# Exploring a nanobody interface with a RelE/ParE toxin

The target is a bacterial type II toxin-antitoxin system RelE/ParE family toxin.

Target sequence: MPIIYKIHLARNAERDIEYIFAYLMRERPSAAAKFIYKLEASPARLNYNPARFPKIRERTTRRHTYRRFLFLSYRLVYRIHRNKVLLLRVFHQAQLLRDLE

Starting nanobody, numbered sequentially along the chain: EVQLVESGGGQVETGGSLRLSCQASGSTFGTSSRAWFRQRPGKEREFVATIRYDDGSPTYGSSVKGRFTISRDNAKSTVYLQMNSLKPEDTAVYYCYAYRGLNHSWGQGTQVTVSS

Computed backbone of the complex, before any changes:
């Protein structure tokens, strides 16, 4: 049986999602529904074989392996711990990574 | 999960008013942001208004600003859309939407028809 990972949303990732969606609803409302649809599908992409997506290229000071999943113009940054996928941040692809944990 | 039930749709003349309601069931919905979207015939679903769970601040789409007002009653887990000065182009199915983090839910929609 393949291992099925539990998805945990970090507080900072929740805040990122809220800010992005609020921005899209106000400034680019046609994109807001598409963002939600793609975001809702992301746990099903990460609960199986989550190590298949690339590591981030940025250097970090922590000893964790950080990976990213791309959807639309965003990066979902996460790490794997035991049987869990910890969703840490959601960034626009042009943003610099900071405060991963 | 959370279920959303819209009500208050119907037919109204140009210049008239309607009030839509969206009642949530589930313990988490007192803490979720709510939005209204609409789908006009032959068009994609578009944003109408939102009210944030944390501070109750509203945001409106440009086509409805000044005519529509979003509000909430947290005791009833209900969000309202007061629609004034209605125009035929407001004819659409109006959907309630709740969101927080990865938890997102759509209502079934309620028809609003504005006659000339």
């Amino acid at each position: 049986m393949p291992i099925i990972y539990k998805i945990h949303l970090a507080r900072n990732a929740e805040r990122d999602i809220e800010y992005i969606f609020a921005y899209l609803m106000r400034e680019r409302p046609s994109a807001a529904a598409k963002f939600i649809y793609k975001l809702e599908a992301s746990p099903a992409r990460l609960n199986y074989n989550p190590a298949r997506f690339p590591k981030i290229r940025e250097r970090t000071t922590r000893r964790h392996t950080y990976r990213r999943f791309l959807f639309l113009s965003y990066r979902l940054v996460y790490r794997i711990h035991r049987n869990k996928v910890l969703l840490l941040r959601v960034f626009h692809q042009a943003q610099l990574l900071r405060d991963l944990e | 999960e959370v279920q959303l039930v819209e009500s208050g749709g119907g037919q109204v003349e140009t210049g008239g008013s309607l009030r839509l309601s969206c009642q949530a069931s589930g313990s988490t919905f007192g803490t979720s942001s709510r939005a209204w979207f609409r789908q006009r015939p032959g068009k994609e679903r578009e944003f109408v208004a939102t009210i944030r769970y944390d501070d109750g601040s509203p945001t409106y789409g440009s086509s409805v600003k000044g005519r529509f007002t979003i509000s909430r009653d947290n005791a009833k887990s209900t969000v309202y859309l007061q629609m004034n000065s209605l125009k035929p182009e407001d004819t659409a199915v109006y959907y309630c939407y709740a969101y927080r983090g990865l938890n997102h839910s759509w209502g079934q929609g309620t028809q609003v028809t504005v006659s000339s």

All structures and binding changes here are computed, not measured.

## Trial 1

Q: The binder's Thr59 and Tyr97 contact target Arg26 and Phe21, respectively, and its Gly101 backbone hydrogen-bonds to target Glu18. Are glutamine, phenylalanine and arginine in their respective places positive, negative or null for affinity?

A: Negative, by prediction. No reliable pose emerges, so contacts cannot explain why.

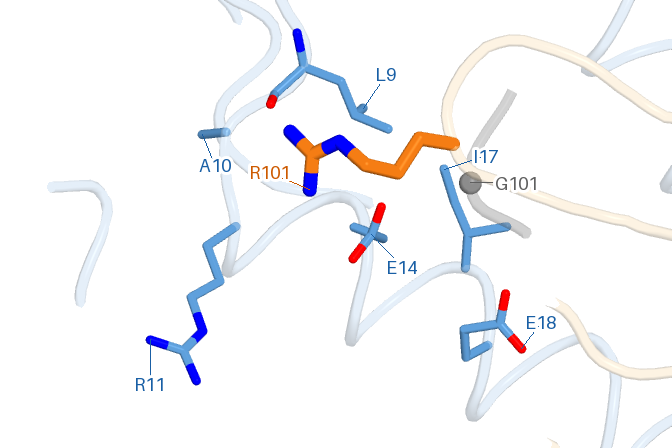
Arginine (orange) in place of Gly101 (gray), overlaid on the earlier pose near target Glu14 and Glu18 (blue). In every panel, a dashed line is a polar contact in that particular model; the discussion ignores those that don't recur across predictions.

## Trial 2

Q: Binder Thr50 touches target Met25, Asp54 has no steady partner, and Tyr97 meets target Phe21. Leucine, glutamate and leucine in their places: keep or toss?

A: Keep; predicted binding improves, making this the current lead. Leu50 reaches target Ala22 as well as Met25, Glu54 grazes target Arg15, and Leu97 retains Phe21. Binder Tyr99 trades target Met25 for Ile36. Better nonpolar coverage may contribute.

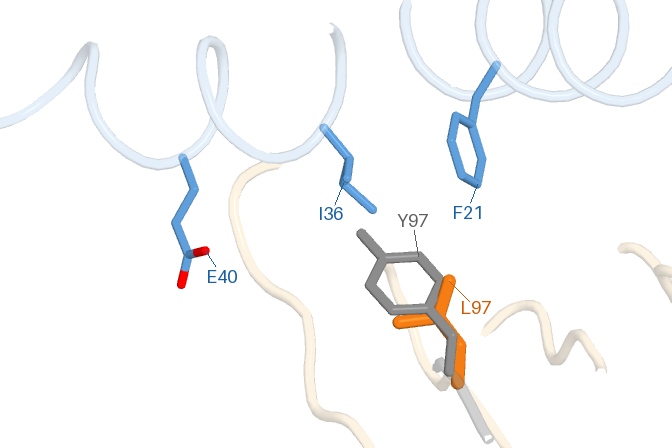
Leucine in place of Tyr97, with target Phe21 and Ile36.

## Trial 3

Q: Binder Ser33 hydrogen-bonds to target Glu18, Ala35 brushes target Met25, and Tyr99 lies against target Glu18, Phe21 and Ile36. How would proline, threonine and arginine in their places fare?

A: Likely worse than the current lead, with no dependable pose. Proline lacks serine's hydroxyl, and arginine may suit the partly nonpolar patch poorly.

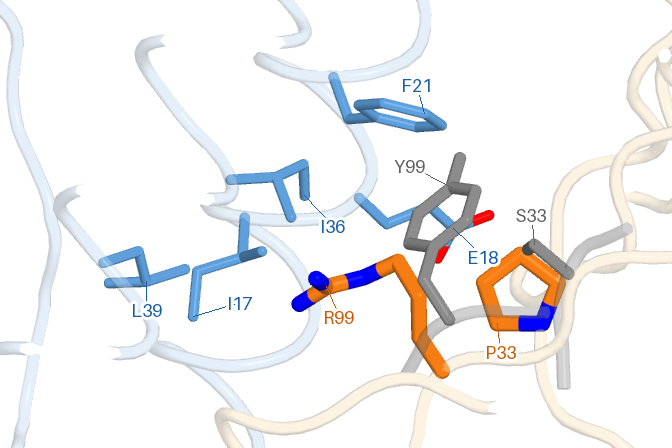
Arginine and proline in place of Tyr99 and Ser33, with target Glu18 and Phe21.

## Trial 4

Q: Binder Arg52 grazes target Ala22, Tyr53 contacts target Glu18, and Leu102 nestles among target Leu9, Leu39 and Leu87. Do asparagine, phenylalanine and arginine in their places make a better binder?

A: No, a far worse one is predicted, and its placement is uncertain. Burying a charge among leucines could be costly.

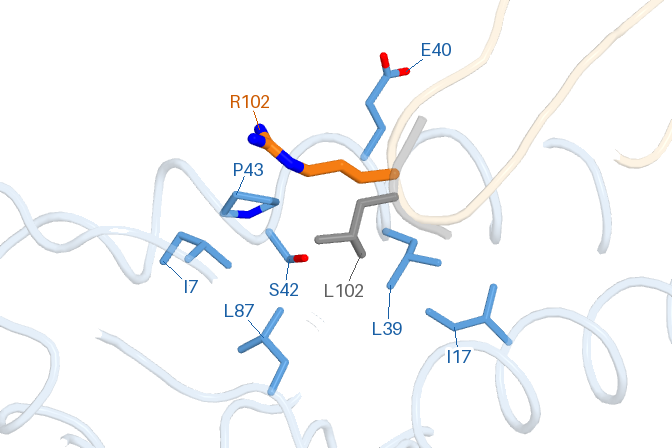
Arginine in place of Leu102, overlaid on the earlier pose near target Leu39 and Leu87.

## Trial 5

Q: With serine in place of Thr59, which touches target Arg26, and valine in place of Leu102, amid the target's leucines, should we expect improvement?

A: No, expect a steep decline and no credible pose. Both side chains shrink, perhaps leaving gaps.

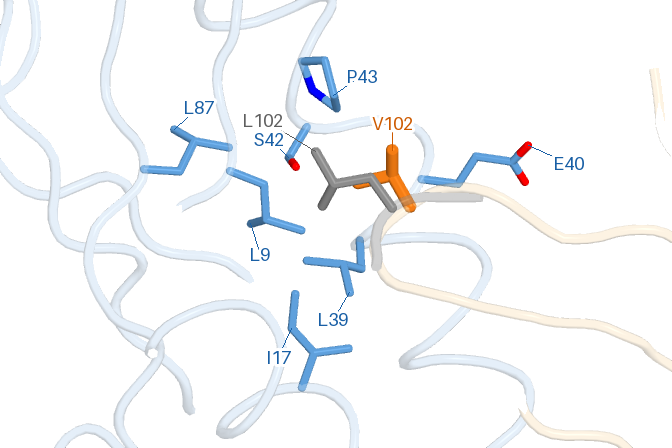
Valine in place of Leu102, overlaid on the earlier pose near target Leu9, Leu39 and Leu87.

## Trial 6

Q: Binder Gly101 skims target Leu9, Glu14, Ile17, Glu18 and Leu39. His104 contacts target Ile36 and Glu40, hydrogen-bonding to the latter. How would you rate methionine and valine in their places?

A: Strongly negative, most likely; the model settles on no pose. Methionine may crowd a close approach, and valine's side chain cannot hydrogen-bond.

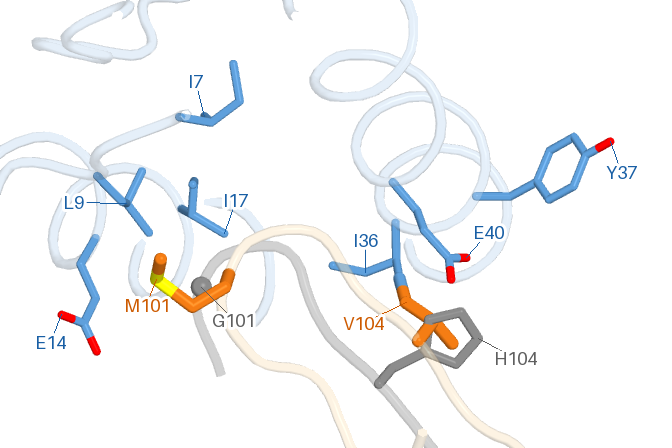
Valine and methionine in place of His104 and Gly101, with target Ile17 and Glu40.

## Trial 7

Q: Binder Arg52 brushes target Ala22, Tyr99 contacts target Glu18, Phe21 and Ile36, and Asn103 has no steady partner. Leucine, phenylalanine and lysine in their places: keep or toss?

A: Keep; computed binding improves, and this becomes the current lead. Leu52 rests against target Tyr19 and Ala22, Phe99 keeps Glu18 and Phe21 but loses Ile36, and Lys103 grazes target Glu40. Leucine's added packing plausibly helps, though its effect is not isolated.

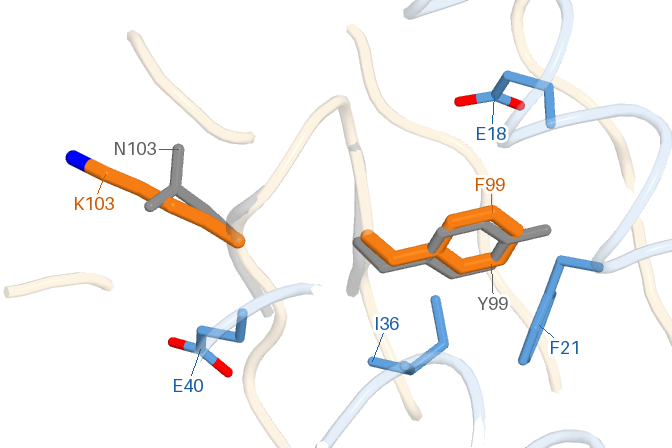
Phenylalanine and lysine in place of Tyr99 and Asn103, with target Phe21 and Glu40.

## Trial 8

Q: Binder Tyr53 now only brushes target Glu18, while Phe99 contacts target Glu18 and Phe21. How would leucine in place of each fare?

A: Likely better, so both enter the current lead. Leu53 skims target Glu14 and Glu18, and Leu99 meets target Phe21 and Ile36. Binder Leu50 gains Phe21, Leu97 gains Ile36, and Gly101's backbone hydrogen-bonds to Glu14, although Ser33 loses its bond to Glu18. Smaller side chains may let the surfaces settle closer.

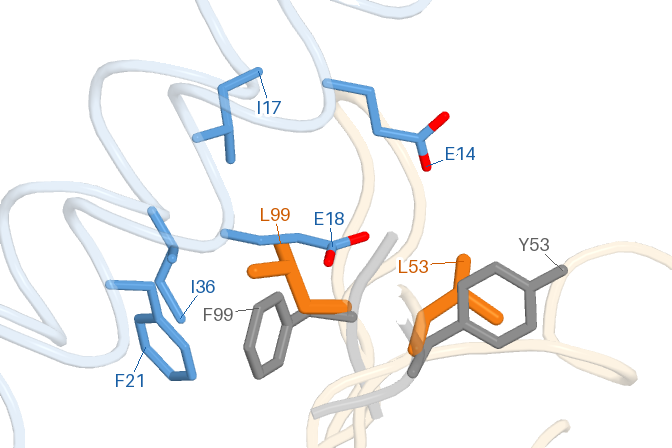
Leucines in place of Phe99 and Tyr53, with target Glu18, Phe21 and Ile36.

## Trial 9

Q: Binder Thr28 and Pro58 lack steady partners, while Arg100 forms a salt bridge with target Glu14. Do isoleucine, alanine and lysine in their places make a better binder?

A: No, a much worse one, by prediction. Ile28 and Ala58 remain unengaged, and Lys100 only grazes Glu14. Binder Gly101 and Glu54 lose backbone hydrogen bonds to target Glu14 and Glu18, and Glu54 stops packing against target Arg15. Arginine's shape may matter alongside its charge.

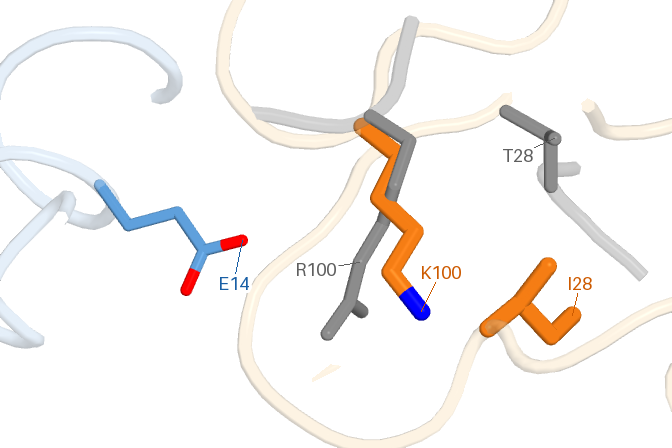
Lysine and isoleucine in place of Arg100 and Thr28, with target Glu14.

## Trial 10

Q: Binder Leu99 touches target Phe21 and Ile36, and Gly101's backbone bonds to target Glu14. With isoleucine and glutamate in their places, should we expect improvement?

A: No, expect a large decline. Those contacts survive and Glu101 adds target Leu9, but binder Leu97 loses Ile36. The contacts explain little; an acid beside Leu9 and Glu14 may be unfavorable.

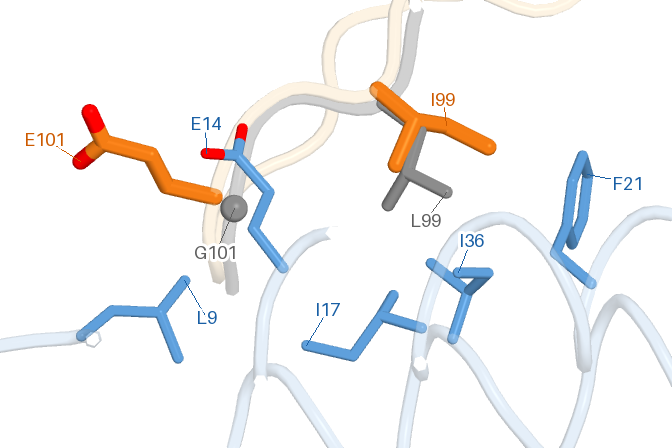
Glutamate and isoleucine in place of Gly101 and Leu99, with target Leu9, Glu14 and Phe21.

## Trial 11

Q: Binder Leu52 contacts target Glu18 and Ala22, Thr59 meets target Arg26, and Leu102 touches target Leu9, Leu39, Pro43 and Leu87. Are isoleucine, glutamate and glycine in their places positive, negative or null?

A: Very negative, most likely, with no trustworthy pose. Glycine would presumably leave the nonpolar pocket empty.

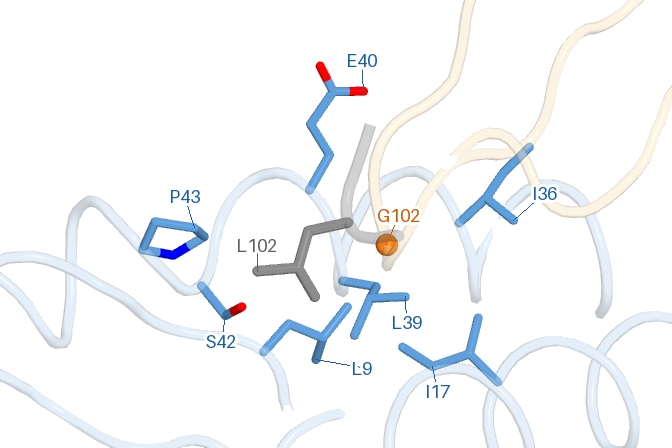
Glycine in place of Leu102, overlaid on the earlier pose near target Leu9, Leu39 and Pro43.

## Trial 12

Q: Binder Leu50 covers target Phe21, Ala22 and Met25, Thr59 meets target Arg26, and Leu102 occupies the leucine-lined pocket. Phenylalanine, arginine and isoleucine in their places: keep or toss?

A: Toss; predicted binding worsens sharply, without a convincing pose. Added bulk, charge repulsion or isoleucine's different branching could each contribute.

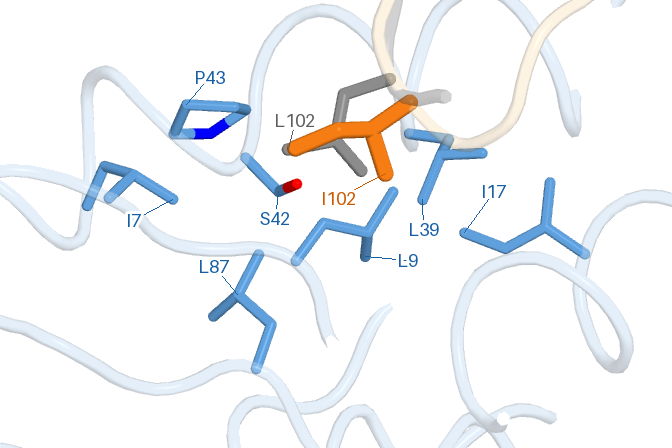
Isoleucine in place of Leu102, with target Leu9, Leu39 and Leu87.

## Trial 13

Q: Binder Leu52 touches target Glu18 and Ala22, Thr59 target Arg26, and Leu97 target Phe21 and Ile36. How would arginine, methionine and isoleucine in their places fare?

A: Likely far worse, with placement unresolved. Earlier designs held a pose with Arg52, so that reversion alone seems an insufficient explanation.

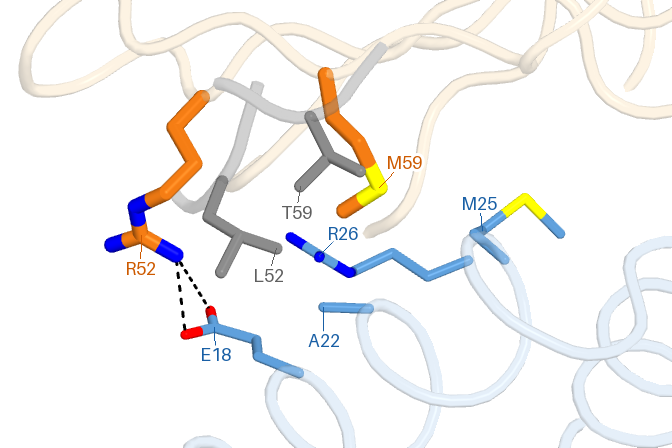
Arginine and methionine in place of Leu52 and Thr59, with target Ala22 and Arg26.

## Trial 14

Q: Binder Thr59 contacts target Arg26, Leu97 spans target Phe21 and Ile36, and Gly101's backbone bonds to target Glu14. Do lysine, phenylalanine and glutamate in their places make a better binder?

A: No, the prediction is much worse. Lys59 sits against like-charged Arg26, Phe97 keeps only Phe21, and Glu101 retains its bond while touching target Leu9. Binder Glu54 loses a salt bridge with target Arg11. Poorly placed charges probably contribute.

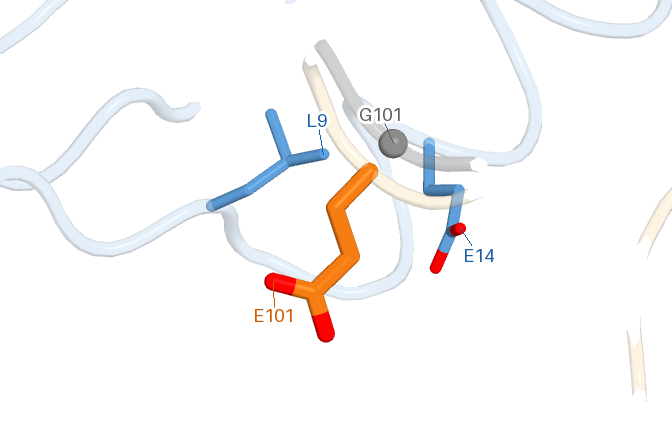
Glutamate in place of Gly101, with target Leu9 and Glu14.

## Trial 15

Q: Binder Leu52 touches target Glu18 and Ala22, Glu54 forms salt bridges with target Arg11 and Arg15, and Arg100 pairs with target Glu14. With proline, serine and tyrosine in their places, should we expect improvement?

A: No, expect a major decline. Pro52 only skims Glu18, Ser54 brushes Arg15 and Glu18, and Tyr100 disengages. Binder Ser33 and Leu53 gain hydrogen bonds to Glu18, while Gly101 and His104 lose their backbone bonds to the target. The missing salt bridges likely matter.

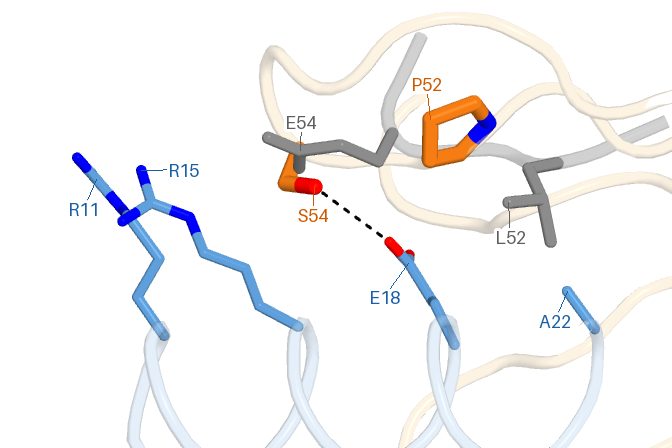
Serine and proline in place of Glu54 and Leu52, with target Arg11, Arg15 and Glu18.

## Trial 16

Q: Binder Leu52 contacts target Glu18 and Ala22, Leu102 fills the pocket, and His104 touches target Ile36 and Tyr37 while hydrogen-bonding to Glu40. How would you rate asparagine, asparagine and lysine in their places?

A: Strongly negative, most likely, and no firm pose results. Polar asparagines probably replace leucine's packing poorly.

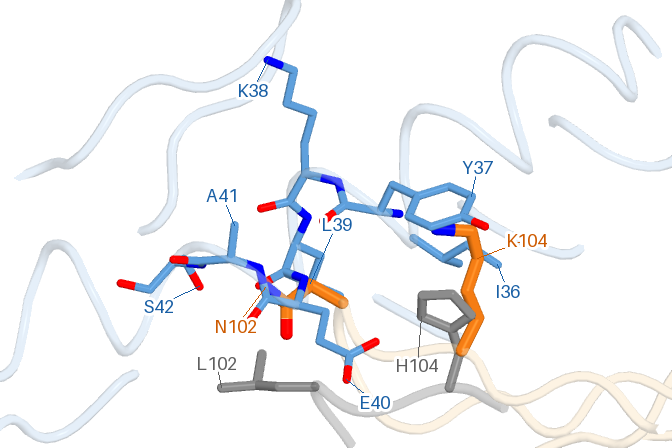
Asparagine and lysine in place of Leu102 and His104, overlaid on the earlier pose near target Leu39 and Glu40.

## Trial 17

Q: Binder Ser33 grazes target Glu18, Leu50 covers target Phe21, Ala22 and Met25, and Lys103 brushes target Glu40. Arginine, methionine and glutamine in their places: keep or toss?

A: Toss; computed binding falls steeply. Without a reliable pose, the cause remains unclear.

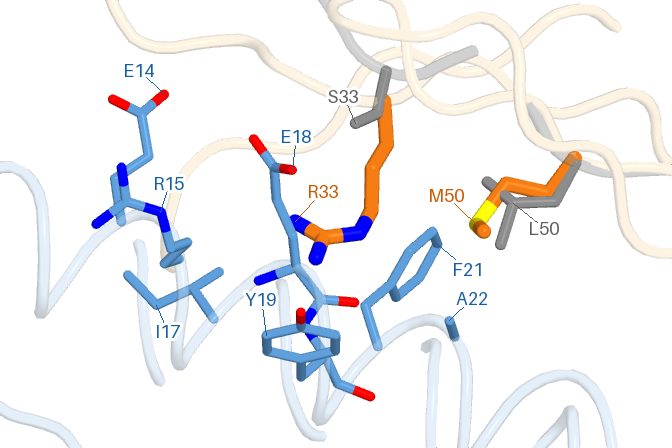
Methionine and arginine in place of Leu50 and Ser33, with target Glu18, Phe21 and Ala22.

## What the target wants

The best design comes from trial 8 and carries the substitutions of trials 2, 7 and 8. It is predicted to bind far better than the start, with moderate confidence in its interface.

Final sequence: EVQLVESGGGQVETGGSLRLSCQASGSTFGTSSRAWFRQRPGKEREFVALILLEDGSPTYGSSVKGRFTISRDNAKSTVYLQMNSLKPEDTAVYYCLALRGLKHSWGQGTQVTVSS

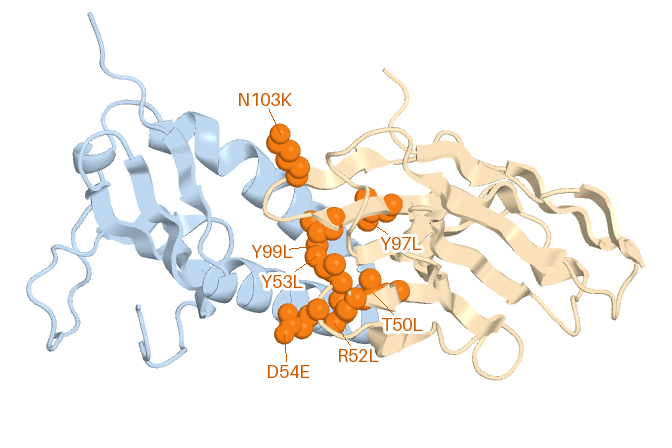
The final complex, with the target pale blue, the binder pale orange and substituted side chains as orange spheres.

The predictions favor nonpolar coverage of the target's helical surface at Phe21, Ala22, Met25 and Ile36, supplied by binder leucines 50, 52, 97 and 99 and framework Phe37 and Phe47. They also favor binder Leu102 in the pocket formed by target Leu9, Leu39, Pro43 and Leu87; every variant replacing it loses a reliable pose.

Around these, the favored binder has Glu54 facing target Arg11 and Arg15, Arg100 paired with target Glu14, and His104 hydrogen-bonding to target Glu40. It keeps small Thr59 beside target Arg26 and Gly101 close to Glu14.

The predictions discourage adding a side chain at binder position 101, placing charges against nonpolar patches, breaking the salt bridges, and treating isoleucine or valine as interchangeable with leucine. Because substitutions always come in groups, each single-position preference remains an inference.